User: The target is a bacterial DUF2384 domain-containing protein: MNIADLARLAEHNQLRHEHTLVDMFDALRSIDPEVAEQTIYVFGDRTKAARWLTGPIKSLGGVRPLQVLAEGKREDVLRVLHQIGHGVYG

The starting design is a 94-residue minibinder: GPSPREEALRRLVLAYIDRLEVLARERRAIRAELRSELGPEIPAEAQAREREEILRAIGRRYGLSPEQVEAAFELYVAQDEDGDVSVDVVRDLV

Modelled complex:
Amino acid sequence: MNIADLARLAEHNQLRHEHTLVDMFDALRSIDPEVAEQTIYVFGDRTKAARWLTGPIKSLGGVRPLQVLAEGKREDVLRVLHQIGHGVYG
Amino acid sequence: GPSPREEALRRLVLAYIDRLEVLARERRAIRAELRSELGPEIPAEAQAREREEILRAIGRRYGLSPEQVEAAFELYVAQDEDGDVSVDVVRDLV
């Protein structure tokens, strides 16, 4: 596959990723608006909030925050968000 | 049993995490091919310094839009930490 084709695939992948994150975040917002609003407050926009929710993070033992929410450990996610948002680093 | 909110969150995870992982695998495959096509590895410090030159060369040679060039270059230079989005996002915000 040549570089021009690879660049087009890279752009399409990036656009699909961003659309998927936004769609997921909007669905989360209807399910748990408090968590959704706290992640926007901390991270500034839906895409950054969604990236945080779907990426493994060390402060939750390498588990994705969205998965922690789904496991019923919502308060662990809110605690981490509060720590980030209020400048507690350790 | 799980609350209706917890059940809805489980469905959300099932609907989206697998899709995001598929896109991440595609991204890694595209990165590997870009590194193969653009030639030998450039040391990380040289990659940062030469970014503008690489972007200009790609754009001129292949007739690509700035968005296409930027997307390709970001994959070309990405490191293993690229998968740890939450850490990078936090640092950008604070």

Where does it sit?

Reply: Its long first helix lies along a mostly helical target surface, from Ile3 and Leu6 past His17 to Met24, Ile31 and Ala70. Its third helix meets target Ala7, Ala10 and Glu11. Every structure and outcome here is a computational prediction, not an assay result. From here on, residues are the binder's unless marked as the target's.

User: What do Arg5Lys, Leu23Phe and Leu75Lys do? Arg5 touches target Asp32 and Arg74, Leu23 target Asn13, Arg16 and His17, and Leu75 target Ala10.

Reply: Computed binding goes down from the start, and the binder shifts. Phe23 adds target Thr20, but Lys75 loses its contact and Leu64 leaves target Ala4 and Ala7. Lysine may suit that nonpolar patch poorly.

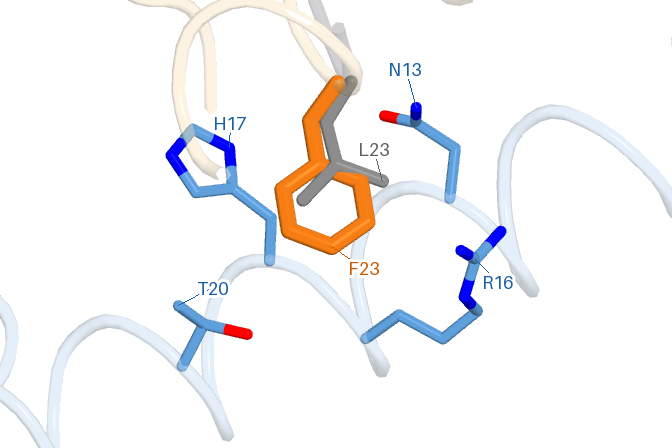
Leu23Phe by target Asn13, Arg16, His17 and Thr20, with the old side chain gray, the new orange and target residues blue. Dashes in these pictures mark polar contacts in a single prediction; the text follows the consensus of the predictions, so the two can differ.

User: And Arg10Met, Glu21Tyr and Ile58Met? Arg10 hydrogen-bonds to target Ala70's backbone, Glu21 forms a salt bridge with target Arg64, and Ile58 grazes target Ile3.

Reply: This design is far less likely to bind, by the model. It has no reliable placement, possibly because two polar links are removed.

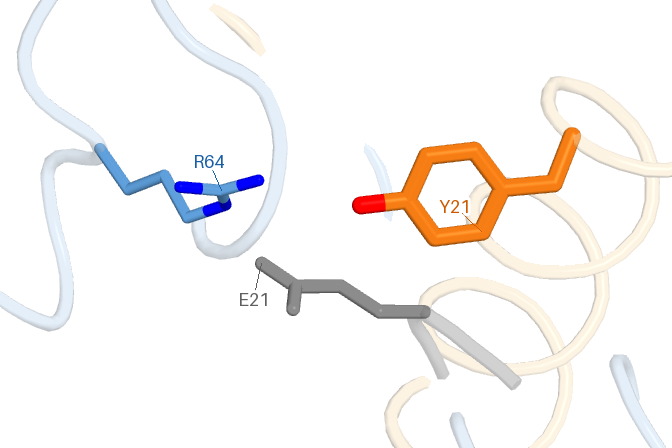
Glu21Tyr overlaid on the earlier pose, by target Arg64.

User: What about Val13Ile and Arg19Leu? Val13 rests against target Leu66 and Gln67, while Arg19 brushes target Thr20.

Reply: The pair scores far below the start. The binder's position is uncertain, so contacts cannot explain the drop.

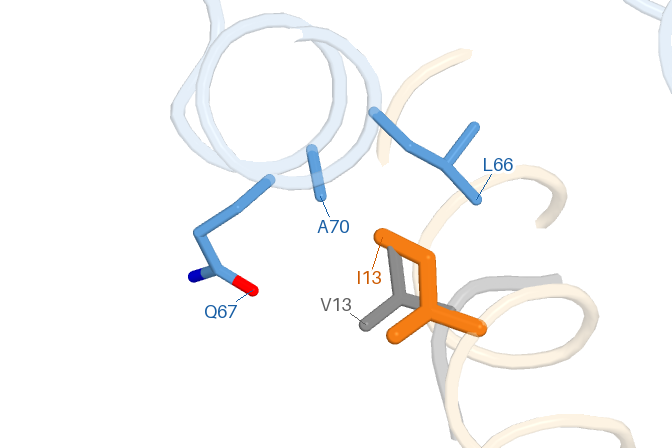
Val13Ile by target Leu66, Gln67 and Ala70.

User: Ala8 touches target Ile31, and Ser86 target Ile57. How do Ala8Val and Ser86Asp fare?

Reply: Computed binding goes down sharply, with no dependable pose. Valine may crowd its neighbor, or aspartate may bury a charge against nonpolar surface.

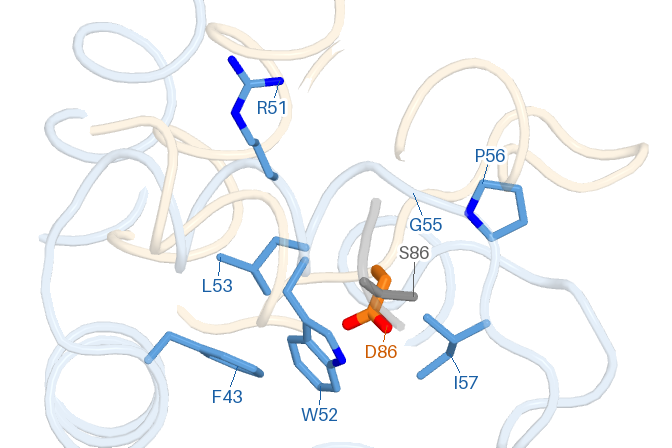
Ser86Asp overlaid on the earlier pose, near target Phe43, Arg51 and Ile57.

User: What of Leu23Val and Gln68Glu? Leu23 meets target Asn13, Arg16 and His17, and Gln68 hydrogen-bonds to target Glu11.

Reply: By the model, this design is much less likely to bind. Val23 keeps its partners, while Glu68 pairs with target Arg8, perhaps repelled by target Glu11. Ile17 also loses target Thr54 and Arg64.

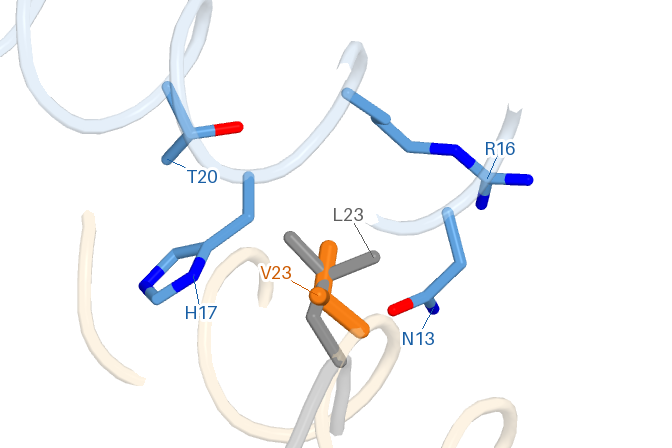
Leu23Val by target Asn13, Arg16, His17 and Thr20.

User: And Leu12Tyr with Glu37Asp? Leu12 nestles against target Met24, Leu28 and Ile31, and Glu37 against target Ile3.

Reply: That scores far below the start. The binder shifts, Tyr12 has no lasting contact, and the shorter Asp37 only skims the target. Tyrosine is probably too large or polar for that hydrophobic patch.

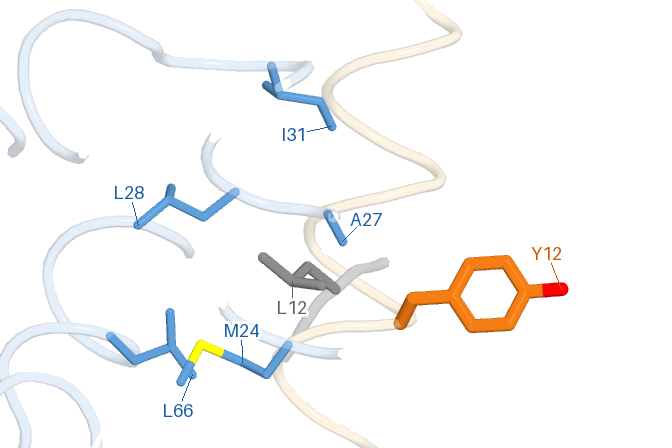
Leu12Tyr by target Met24, Ala27, Leu28 and Ile31.

User: What about Leu12Phe with Tyr16Leu? Leu12 sits on that same patch, and Tyr16 on target Thr20, Asp23 and Met24.

Reply: Computed binding goes down steeply. In a shifted pose, Phe12 trades target Leu28 for Ala27, and Leu16 keeps only target Met24. A ring may be too bulky at 12 yet useful at 16.

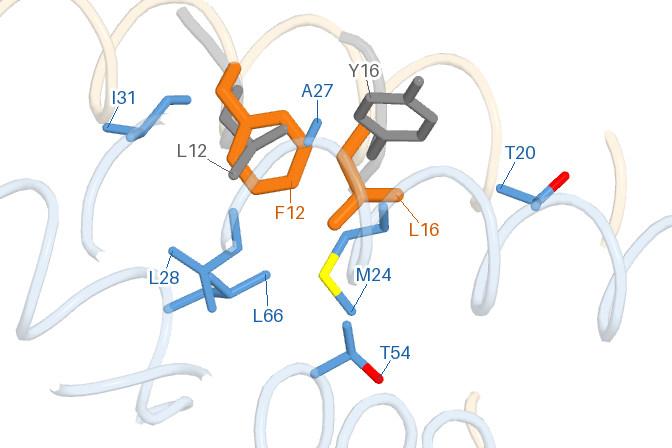
Leu12Phe and Tyr16Leu by target Thr20, Met24, Ala27, Leu28 and Ile31.

User: How about Tyr16Phe, Leu20Glu and Leu55Phe? Tyr16 touches target Thr20, Asp23 and Met24, and Leu20 target Thr20, Leu21 and Thr54. Leu55 has no stable target contact.

Reply: This design scores above the start and becomes the running best, so all three replacements carry forward. The binder shifts: Phe16 covers target Thr20, Leu21, Met24 and Thr54, and Glu20 hydrogen-bonds to target His17, although Ile17 and Glu21 lose their contacts. Dropping the hydroxyl plausibly lets the ring take over Leu20's former site, but no replacement can be credited alone.

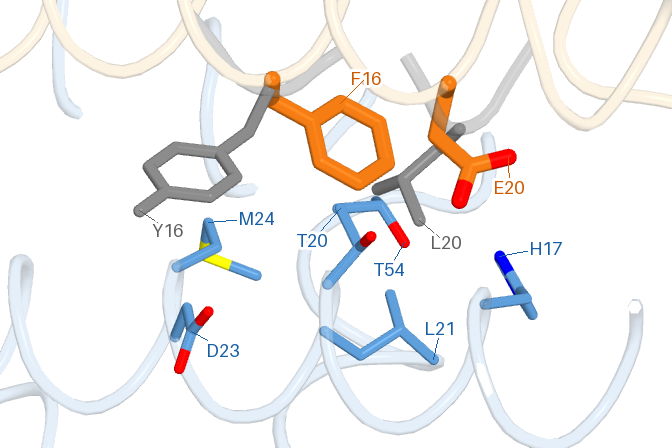
Tyr16Phe and Leu20Glu by target His17, Thr20, Leu21, Met24 and Thr54.

User: What do Glu7Arg and Val22Glu do? Neither old residue consistently touches the target.

Reply: Computed binding goes down from the running best. Glu22 forms a salt bridge with target Arg16, but Arg19 loses target Asp23, possibly a poor trade.

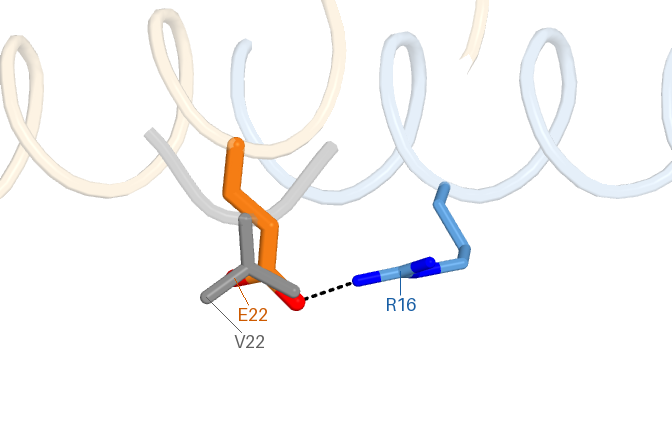
Val22Glu by target Arg16.

User: And Val22Glu with Ile17Val? Ile17 now also lacks a steady target contact.

Reply: This also scores below the running best. The same bridge forms and Arg19 again leaves target Asp23, which casts suspicion on the shared Val22Glu without isolating it.

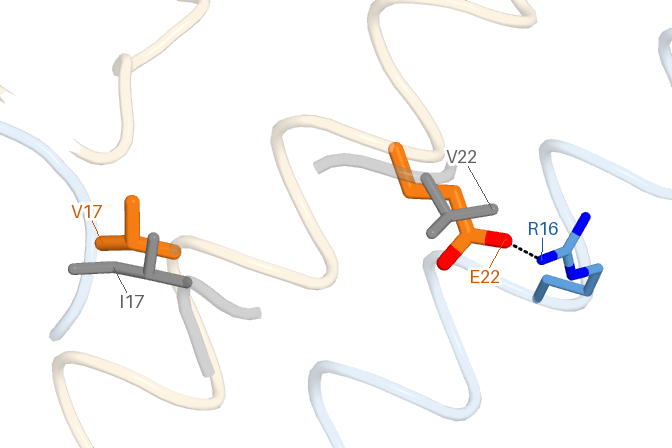
Val22Glu and Ile17Val, with target Arg16.

User: What about Glu6Arg, Ile30Tyr and Glu74Arg? Glu6 touches target Gly72, Ile30 target Leu9 and Ala10, and Glu74 has no regular partner.

Reply: The model makes this design far less likely to bind and cannot place it reliably. Tyrosine may overfill Ile30's site, though two charge reversals could also matter.

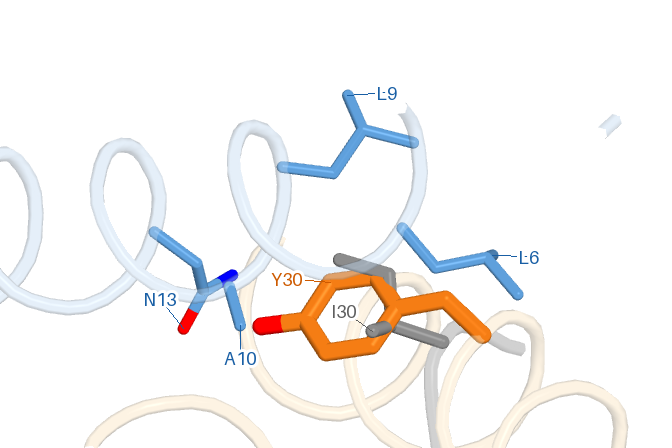
Ile30Tyr by target Leu6, Leu9, Ala10 and Asn13.

User: Phe16 covers target Thr20, Leu21, Met24 and Thr54, and Val94 grazes target Gln67. What happens with Phe16His and Val94Leu?

Reply: Computed binding is about unchanged, and the running best stays. His16 keeps only target Met24 and Thr54, while Leu94 settles against target Gln67. The loss and gain may cancel.

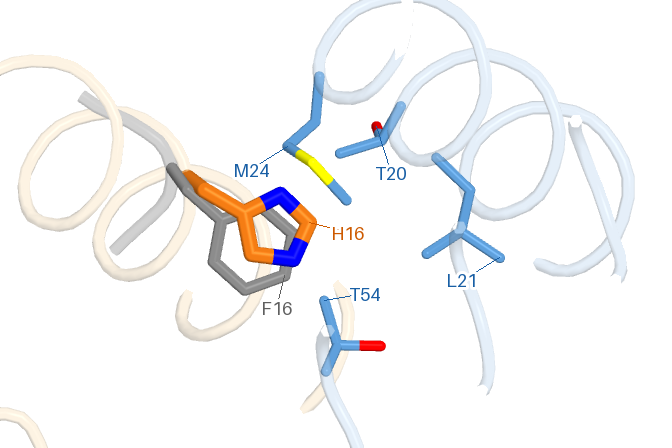
Phe16His by target Thr20, Leu21, Met24 and Thr54.

User: And Leu23Gln, Arg27Thr and Leu93Asn? Leu23 meets target Asn13, Arg16 and His17, Arg27 hydrogen-bonds to target Asn13, and Leu93 holds target Gln67.

Reply: Together they score far below the running best. Gln23 hydrogen-bonds to target His17 and Thr20, and Thr27 still bonds to target Asn13. However, residues 23 and 26 lose their bonds to that asparagine and Asn93 disengages, which may outweigh the gains.

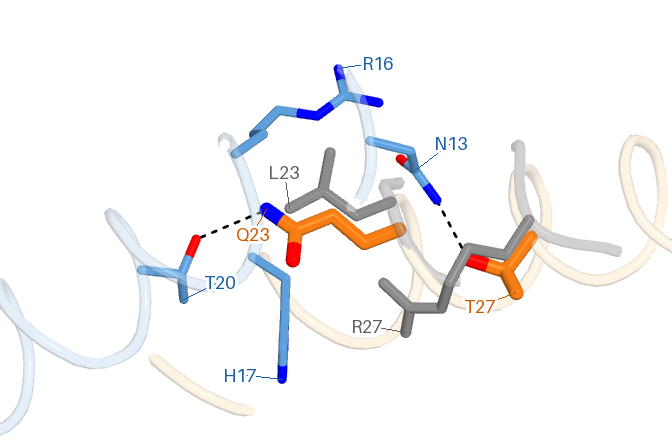
Leu23Gln and Arg27Thr by target Asn13, Arg16, His17 and Thr20.

User: What of Leu9Thr, Glu20Leu and Ile30Val? Leu9 touches target Ile31, Leu69 and Ala70, Glu20 target His17, and Ile30 target Leu9 and Ala10.

Reply: Computed binding goes down a long way. Thr9 loses target Ile31, Leu20 trades target His17 for Thr20, and Val30 hardly reaches the surface. The smaller side chains at 9 and 30 probably leave gaps.

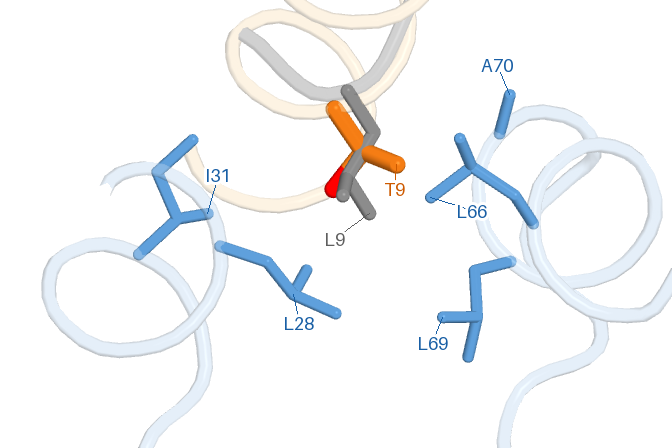
Leu9Thr by target Leu28, Ile31, Leu69 and Ala70.

User: How do Arg10Leu and Leu93Ala fare? Arg10 brushes target Ala70, while Leu93 lies against target Gln67 and makes a backbone hydrogen bond to it.

Reply: The design is much less likely to bind, by the model. It adopts a different pose, with neither new residue engaged. The old pair may help orient the binder.

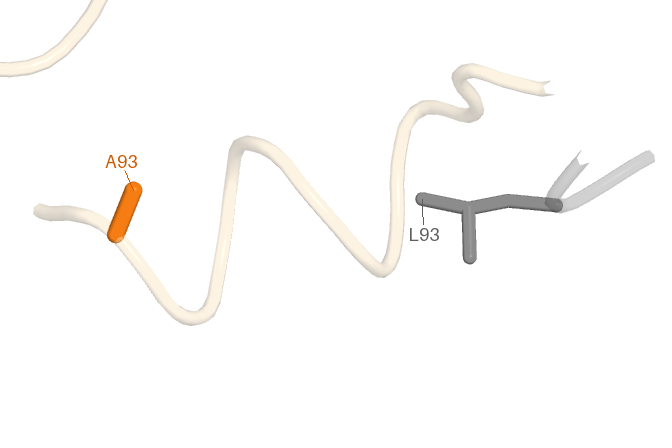
Leu93Ala, with the old binder overlaid on the new pose and no target residue close enough to draw.

User: And Phe16Tyr, Glu20Pro and Arg27His? Phe16 covers the patch around target Met24, Glu20 bonds to target His17, and Arg27 to target Asn13.

Reply: This scores far below the running best, with no trustworthy placement. Proline lacks the backbone hydrogen donor a helix needs, so a disrupted first helix is one likely cause.

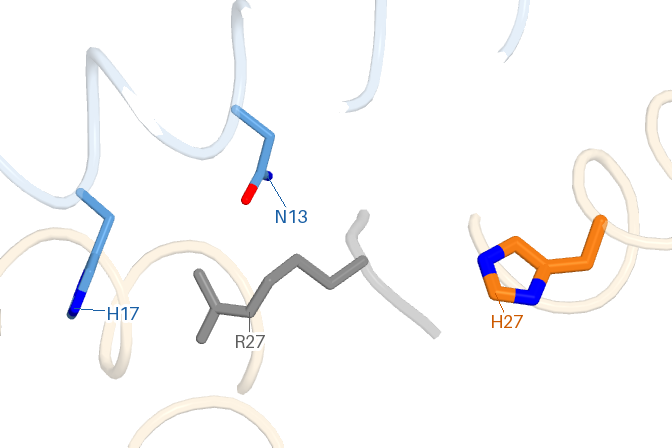
Arg27His overlaid on the earlier pose, by target Asn13 and His17.

User: What about Glu20Leu and Glu33Arg? Glu20 bonds to target His17, and Glu33 leans on target Leu6.

Reply: Computed binding goes down greatly. Arg33 keeps its contact, but Leu20 only grazes the target, and Phe16 loses target Leu21 and Thr54. Both designs with Glu20Leu show that loss, suggesting Glu20 helps seat the ring.

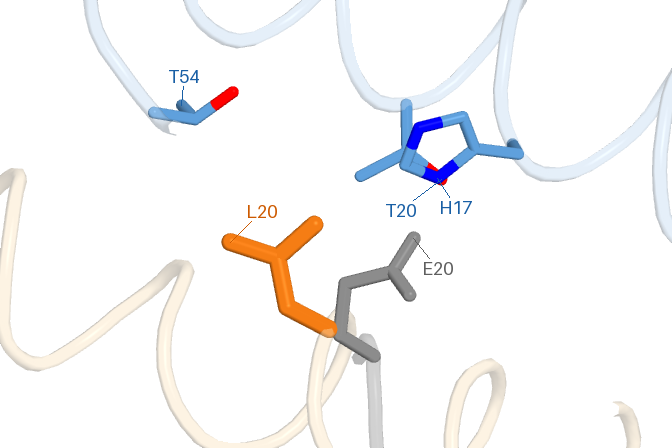
Glu20Leu by target His17, Thr20 and Thr54.

User: And Leu23Ser, Leu34Ala and Val90Pro? Leu23 meets target Asn13, Arg16 and His17, Leu34 touches target Leu6, and Val90 skims target Arg64.

Reply: By the model, binding is far less likely, and no clear pose emerges. Trimming two leucines probably removes packing, and proline may distort the fourth helix.

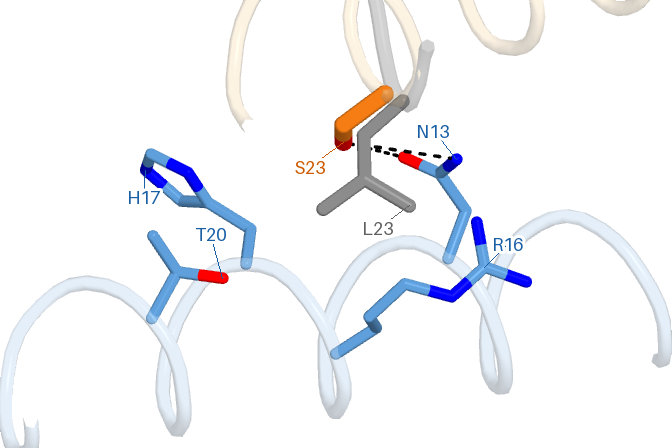
Leu23Ser by target Asn13, Arg16, His17 and Thr20.

User: What do Gln47Asn and Arg51Val do? Gln47 is in a loop and Arg51 in the second helix, neither in steady contact with the target.

Reply: Computed binding goes up, making this the running best. Neither new residue engages the target, but Leu23 gains packing against target Asn13, and Ile30 against target Leu6. The effect may be indirect; the contacts do not show how it arises.

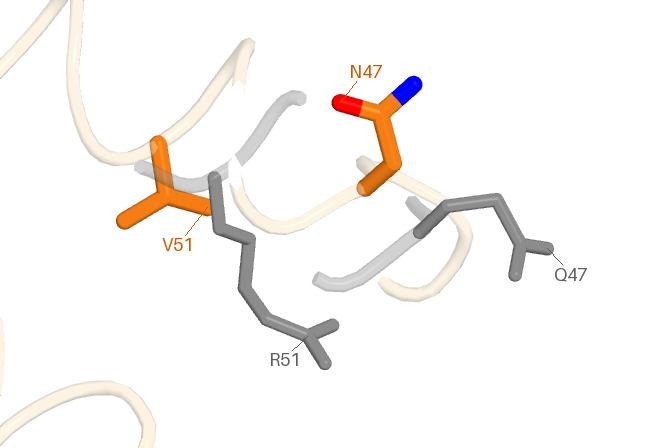
Gln47Asn and Arg51Val, with no target residue close enough to draw.

User: Which design is best overall?

Reply: The one carrying Tyr16Phe, Leu20Glu, Gln47Asn, Arg51Val and Leu55Phe: GPSPREEALRRLVLAFIDREEVLARERRAIRAELRSELGPEIPAEANAREVEEIFRAIGRRYGLSPEQVEAAFELYVAQDEDGDVSVDVVRDLV

It scores far above the start, and its interface is predicted with confidence.

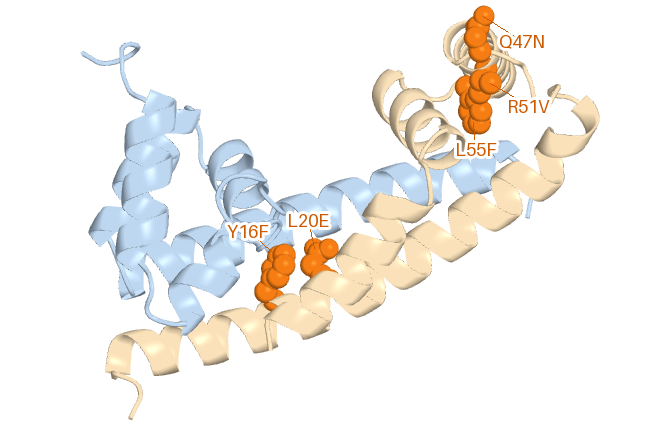
The final complex, with the target pale blue, the binder pale orange and side chains that differ from the start as orange spheres.

User: What does this target want from a binder?

Reply: The predictions favor a long helix with closely fitted hydrophobic side chains: Leu9 and Leu12 around target Ile31, a ring such as Phe16 between target Met24 and Thr54, and Ile30 and Leu34 by target Leu6. In the polar middle, they favor Glu20 bonding to target His17, Glu26 and Arg27 bonding to target Asn13, and Leu23 packed alongside. Gln68 at target Glu11, Leu75 at target Ala10 and Leu93 at target Gln67 add support.

They disfavor rings at 12, resizing Ile30, replacing Leu23, shrinking Leu93, returning Glu20 to leucine, glutamate at 22 and proline within helices. Because every design combines replacements, each of these preferences is an inference.